A helical minibinder against an Enterococcus PTS EIIB type-2 domain-containing protein

This site on the Enterococcus PTS EIIB type-2 domain-containing protein poses a mixed chemical problem. Nonpolar side chains lie beside glycine-containing loops, so a binder must cover greasy surface while accommodating polar backbone that would otherwise bond to water. All structures and binding changes here are computed predictions, not measurements.

Target sequence: MIMEKKNILVVCGNGAATSTMVLQTLKEMFDEKGVRVELAQKKVQEVNELIKDDYYDMVVSTSGTDFVNPHSIPVFSGVPLLTGLGKEQMLDDVLAALK

Starting binder: SNIEARAREIASIIRRAMANDESDETIVYQLEDIFENLSEDTLRRVVEYIIKNYDADIVDVFLAVVFLYRKRRARRRHQ

The two are predicted to dock like this:
């Protein structure tokens, strides 16, 4: 049985280091939970245009969460993945929102 | 406020380190004592304050440094 692949928009600031950290943490968690994902890293300036379509299942952002979101796509702060503060709850909420 | 004062102290250190082309690892050393002495709740509030109130360059360095600090202090035992 092939589980439905989820498309996740990952938005980080200017630094490549924080985007790498967020992507790696999400990949590890999704692999552990058996969730098939495609992670697309995009610039914060692109988000409002990208989520006009109902293509992405979720947005994870370290660059703010206040986007124009006509399809009510779930949006989470990625900051807990970097700080470790509230990380487990954030990841639980992410998994719940993908169902 | 106390959150604002801590954020200002952290940002000042980061700005100086960036001006001197210091590595993220060097910045971790400079901020270690501050991080060690913040409660988890205070650190969370400082993080939120810095994200909202400082330029993206400062925020990017800060988040990378917090991650590196956390990673250094994490000790994992595999059984």

Residues belong to the binder unless assigned to the target. At the start, Glu40, Leu43 and Arg44 of helix 3 gather around target Leu85, while Val47 meets target Thr83 and Ile51 target Val79. Helix 4 stretches from Asp60, at the target's Gly13–Gly15 loop, to Arg70, beside target Leu81 and Gly84.

Step 1. With aspartate in place of Val66 and leucine in place of Phe67, the modelled variant is seemingly a far weaker binder. Val66 rests on target Thr83 and Phe67 spans target Met21 and Leu82, whereas the variant finds no reliable placement. Burying a charge and losing the ring are both plausible causes.

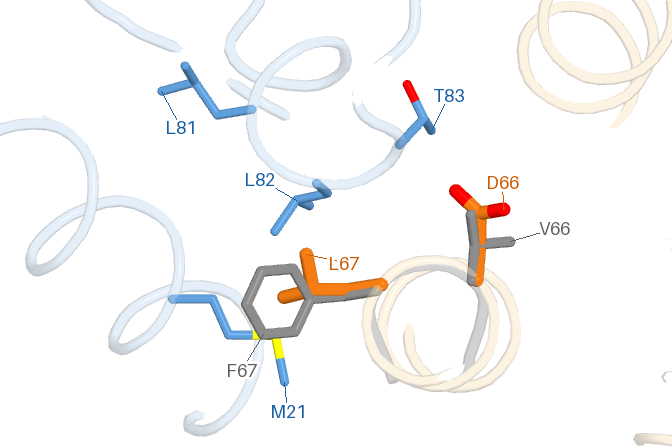
Aspartate in place of Val66 and leucine in place of Phe67, overlaid on the earlier pose near target Met21, Leu82 and Thr83, with old side chains gray, new ones orange and target residues blue. Throughout, dashed lines are the polar contacts of just the one model drawn; the text counts only contacts that most of the models share.

Step 2. Alanine in place of Val47, with lysine in place of Arg70, is predicted to be highly detrimental to binding relative to the running best. Val47 touches target Thr83, and Arg70 hydrogen-bonds to the backbone of target Leu81. The variant's pose is uncertain, perhaps because alanine covers less surface or lysine cannot reproduce arginine's geometry.

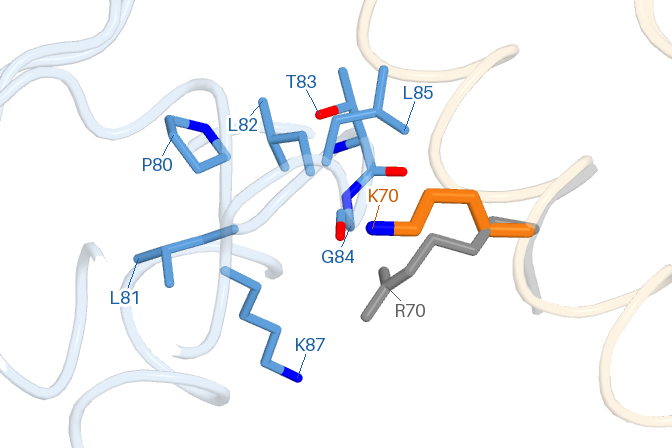
Lysine in place of Arg70, overlaid on the earlier pose beside target Leu81 to Leu85.

Step 3. Lysine in place of Asp60 is dropped; it is expected to bind far worse. Asp60 lies against target Gly13 and hydrogen-bonds to the backbone of target Asn14 and Gly15, but lysine yields no credible complex. The loop's amide groups probably welcome an anion and disfavor a cation.

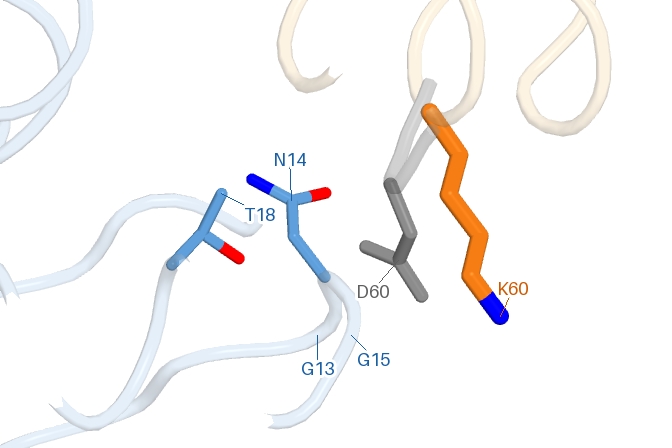
Lysine in place of Asp60, near target Gly13, Asn14, Gly15 and Thr18.

Step 4. With valine in place of Arg44 and glutamine in place of Arg70, the modelled variant seems about equal as a binder and is not kept. Valine still covers target Leu85. Glutamine keeps contact with target Thr83 but loses the backbone bond, a cost possibly offset by removing a positive charge near target Lys87. Val47 also moves from target Thr83 to target Val79, which Ile51 leaves.

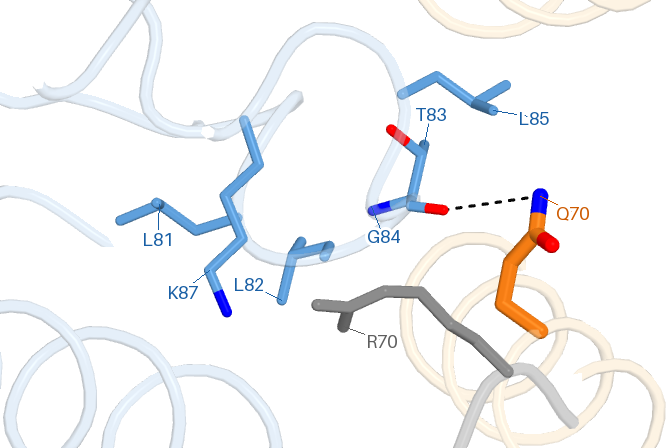
Glutamine in place of Arg70, near target Leu81, Thr83 and Lys87.

Step 5. Asparagine in place of Asp60, with leucine in place of Ala64, is predicted to be detrimental to binding. Asp60 holds the target loop, while Ala64 only grazes target Thr18 and Met21. No dependable pose remains, so lost charge cannot be distinguished from added bulk as the cause.

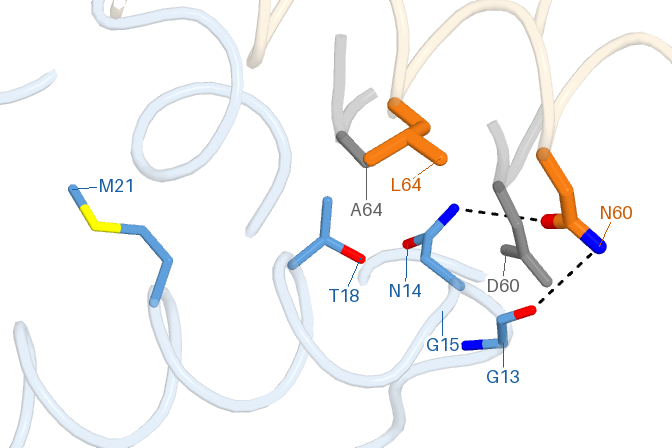
Asparagine in place of Asp60 and leucine in place of Ala64, near target Asn14, Thr18 and Met21.

Step 6. Arginine in place of Glu40, with glutamate in place of Ala56, is kept; predicted to bind far better, it becomes the running best. Arg40 contacts target Leu85 as its predecessor did. Ala56 only brushes target Asn14, and Glu56 extends that light touch to target Gly13, Val44 and Ser63. Leu68 newly settles on target Met21, which may help, but the contacts do not explain so large a gain.

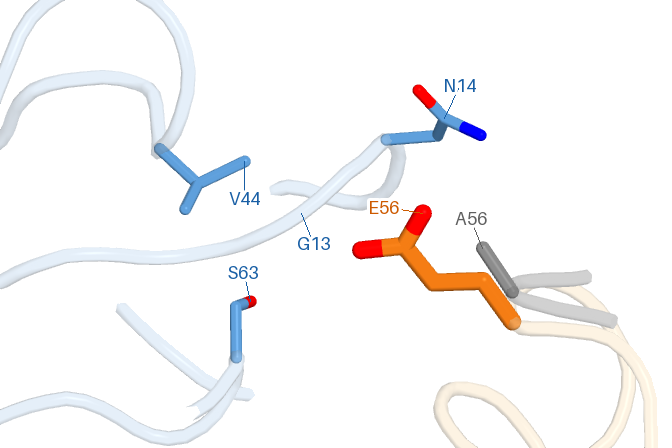
Glutamate in place of Ala56, near target Gly13, Asn14, Val44 and Ser63.

Step 7. With threonine in place of Asp57 and glutamine in place of Arg70, the modelled variant appears a much weaker binder. Threonine loses the hydrogen bond from Asp57 to target Asn14. Arg70 here bonds to the backbone of target Leu82 and Thr83, and glutamine retains only the latter. Since glutamine is tolerated in step 4, suspicion falls on position 57, although the background differs.

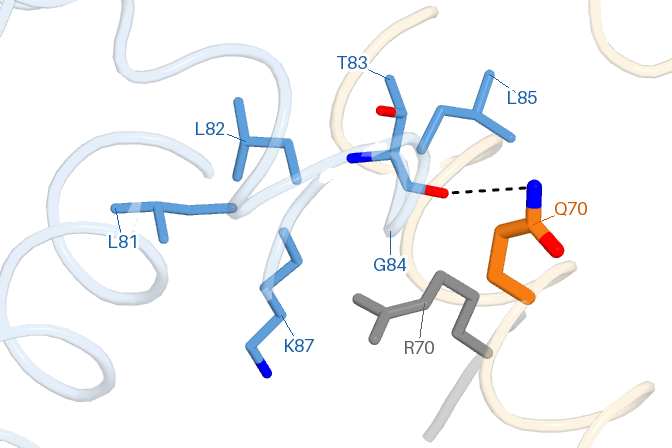
Glutamine in place of Arg70, near target Leu82, Thr83 and Gly84.

Step 8. Tyrosine in place of Asp60, with methionine in place of Phe67, is expected to harm binding severely. In the running best, Asp60 touches target Gly15 and hydrogen-bonds to target Thr18, while Phe67 covers target Met21 and Leu82. The variant has no settled pose, and losing either the carboxylate or the rigid ring could be responsible.

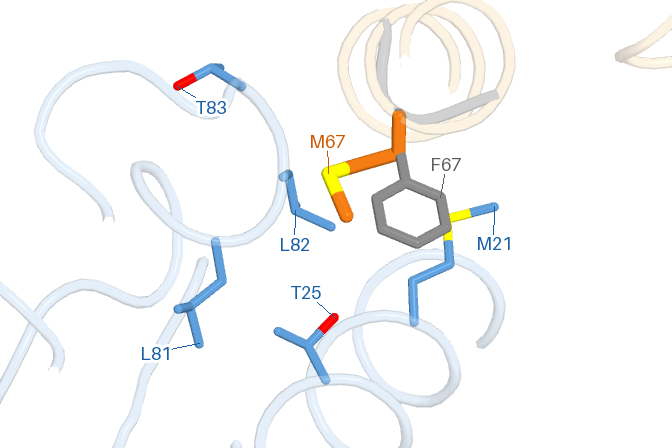
Methionine in place of Phe67, overlaid on the earlier pose near target Met21 and Leu82.

Step 9. Glycine in place of Phe67, with alanine in place of Leu68, is dropped; computed binding is far worse. Both original side chains lean on target Met21, and without them the binder cannot be placed reliably. The substitutions probably strip away hydrophobic cover, and glycine may also loosen helix 4.

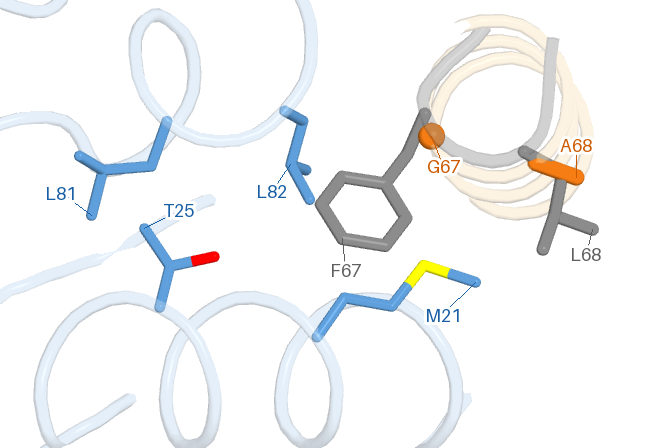
Glycine in place of Phe67 and alanine in place of Leu68, overlaid on the earlier pose near target Met21, Thr25 and Leu82.

Step 10. With serine in place of Asp60, the modelled variant is seemingly a far weaker binder. Aspartate's contacts with target Gly15 and Thr18 give way to an undefined pose. Serine can hydrogen-bond but is short and neutral, which suggests that this position needs charge, reach or both.

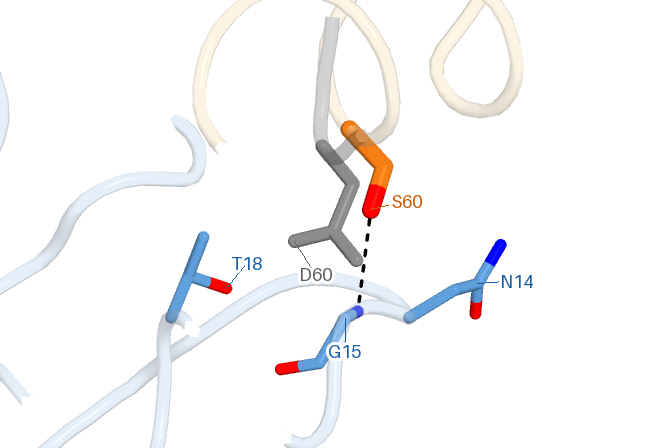
Serine in place of Asp60, near target Asn14, Gly15 and Thr18.

Step 11. Tyrosine in place of Leu43 is predicted to be highly beneficial for binding and joins the running best. Tyrosine preserves leucine's contact with target Leu85 and adds a hydrogen bond to the backbone of target Thr83. That pairing of ring and hydroxyl apparently outweighs the contacts lost between Ile51 and target Val79, Asp60 and target Gly15, and Val66 and target Thr83.

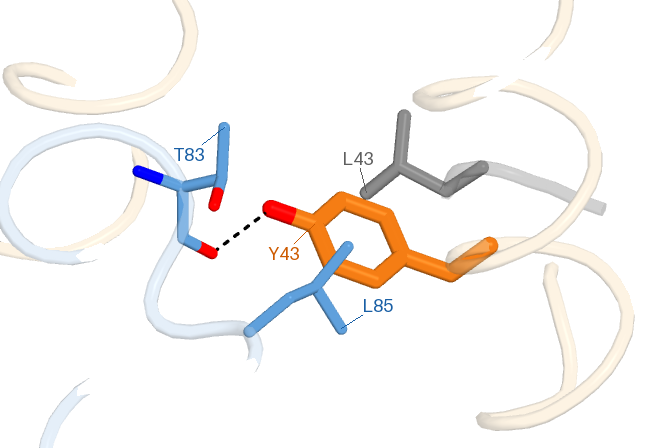
Tyrosine in place of Leu43, near target Thr83 and Leu85.

Step 12. Histidine in place of Asp24, with glutamate in place of Asp60, is kept; expected to bind better, it becomes the running best. Asp60 by now only skims target Asn14 and Thr18, whereas glutamate lies against that threonine and hydrogen-bonds to its backbone and side chain. Position 24, in helix 2, goes from no lasting contact to grazing target Ala17. Glutamate's reach is the likelier explanation, though neither substitution is tested alone.

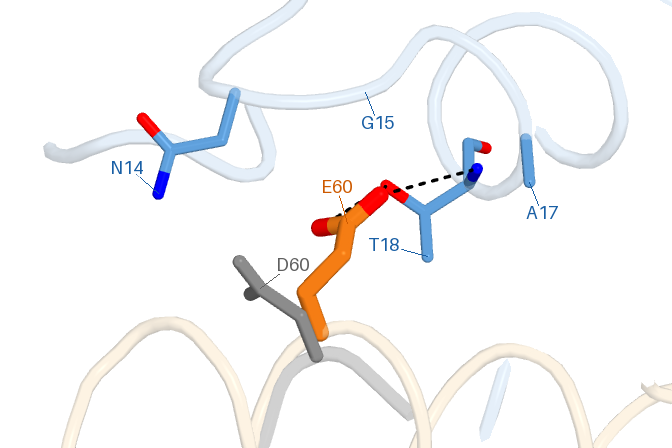
Glutamate in place of Asp60, near target Asn14, Gly15, Ala17 and Thr18.

Step 13. With isoleucine in place of Arg44 and asparagine in place of Lys71, the modelled variant appears a far weaker binder. Isoleucine still meets target Leu85, but asparagine forfeits lysine's salt bridge to target Glu28. The binder shifts, bringing Arg40 onto target Leu85 and Val66 onto target Thr83, while Tyr43 and Glu60 lose their bonds to target backbone and Val47 leaves target Leu85. The salt bridge may help hold the alignment.

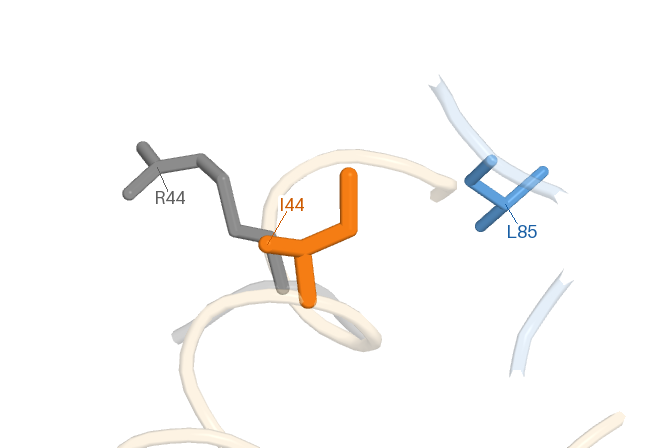
Isoleucine in place of Arg44 beside target Leu85, with the earlier binder overlaid on the new pose.

Step 14. Aspartate in place of Val47, with glutamate in place of Lys71, is predicted to be strongly detrimental to binding. Val47 nestles against target Thr83 and Leu85, and Lys71 pairs with target Glu28. No trustworthy pose emerges, plausibly because one new carboxylate faces nonpolar surface and the other a like charge.

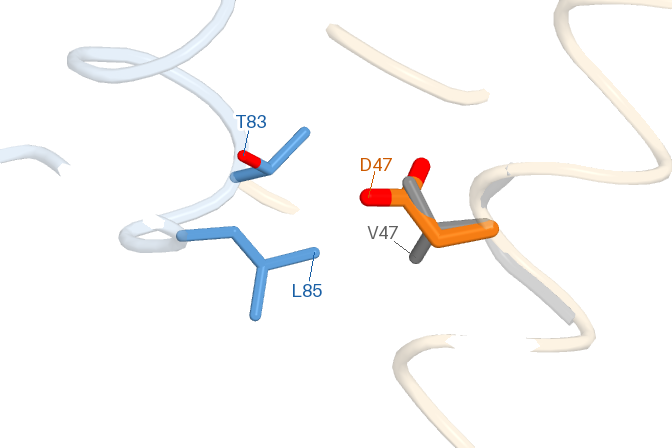
Aspartate in place of Val47, overlaid on the earlier pose near target Thr83 and Leu85.

Step 15. Arginine in place of Ala64, with tyrosine in place of Phe67, is dropped; computed binding is much worse. Arginine keeps alanine's contact with target Met21 and adds target Ala17, while tyrosine covers the same residues as phenylalanine. However, Glu60 loses its bond to target backbone and Lys71 its salt bridge, suggesting that extra bulk between them disturbs both.

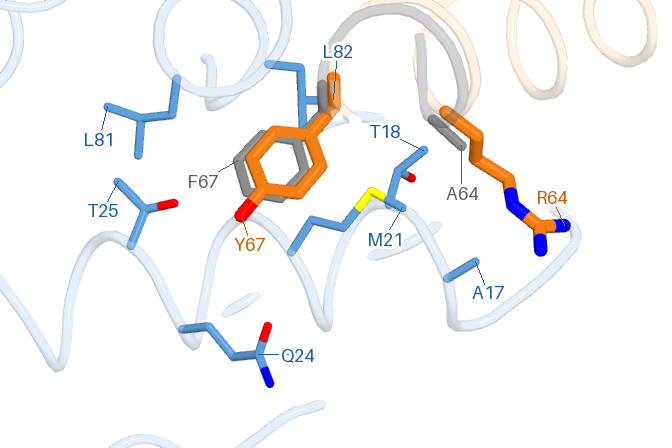
Arginine in place of Ala64 and tyrosine in place of Phe67, near target Ala17, Met21 and Leu82.

Step 16. With glutamate in place of Arg15, the modelled variant seems little different as a binder, and the running best stands. Neither side chain makes lasting contact with the target from helix 1, which probably explains why the charge reversal is tolerated.

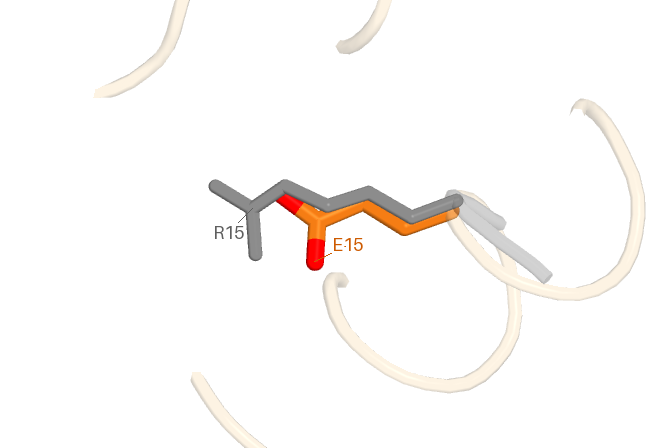
Glutamate in place of Arg15, with no target residue near enough to draw.

Step 17. Valine in place of Ile51, with alanine in place of Glu60, is expected to impair binding greatly. Ile51 has only glancing contact with target Val79, whereas Glu60 hydrogen-bonds to target Thr18. The variant's placement is unresolved, and the missing carboxylate is the more probable cause.

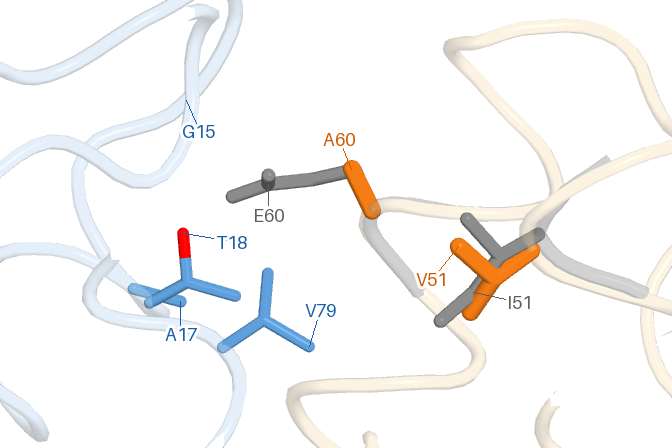
Valine in place of Ile51 and alanine in place of Glu60, overlaid on the earlier pose near target Thr18 and Val79.

The best design overall comes from step 12 and carries His24, Arg40, Tyr43, Glu56 and Glu60. Its interface is modelled with confidence, and it is predicted to bind far better than the starting design.

Final binder: SNIEARAREIASIIRRAMANDESHETIVYQLEDIFENLSRDTYRRVVEYIIKNYDEDIVEVFLAVVFLYRKRRARRRHQ

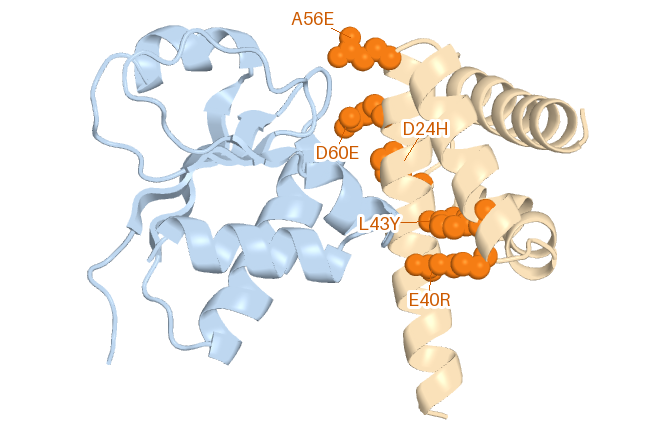
The final complex, with the target pale blue, the binder pale orange and side chains that differ from the start as orange spheres.

The predictions favor a nonpolar center bordered by polar anchors. At the center, Leu63, Ala64, Phe67 and Leu68 cover target Met21, Val79 and Leu82, while Tyr43, Arg44 and Val47 surround target Leu85. At the borders, position 60 calls for a carboxylate, apparently best as glutamate reaching target Thr18. Tyrosine at 43 and arginine at 70 engage the backbone around target Thr83, although glutamine at 70 is tolerated in one setting, and lysine at 71 complements target Glu28. Arg40 and Glu56 are favored as a pair, for unclear reasons.

The clearest thing to avoid is a neutral or positive residue at 60. Paired substitutions also argue, less directly, against acids at 47, 66 or 71, bulk at 64, and the loss of Asp57, Phe67 or Lys71.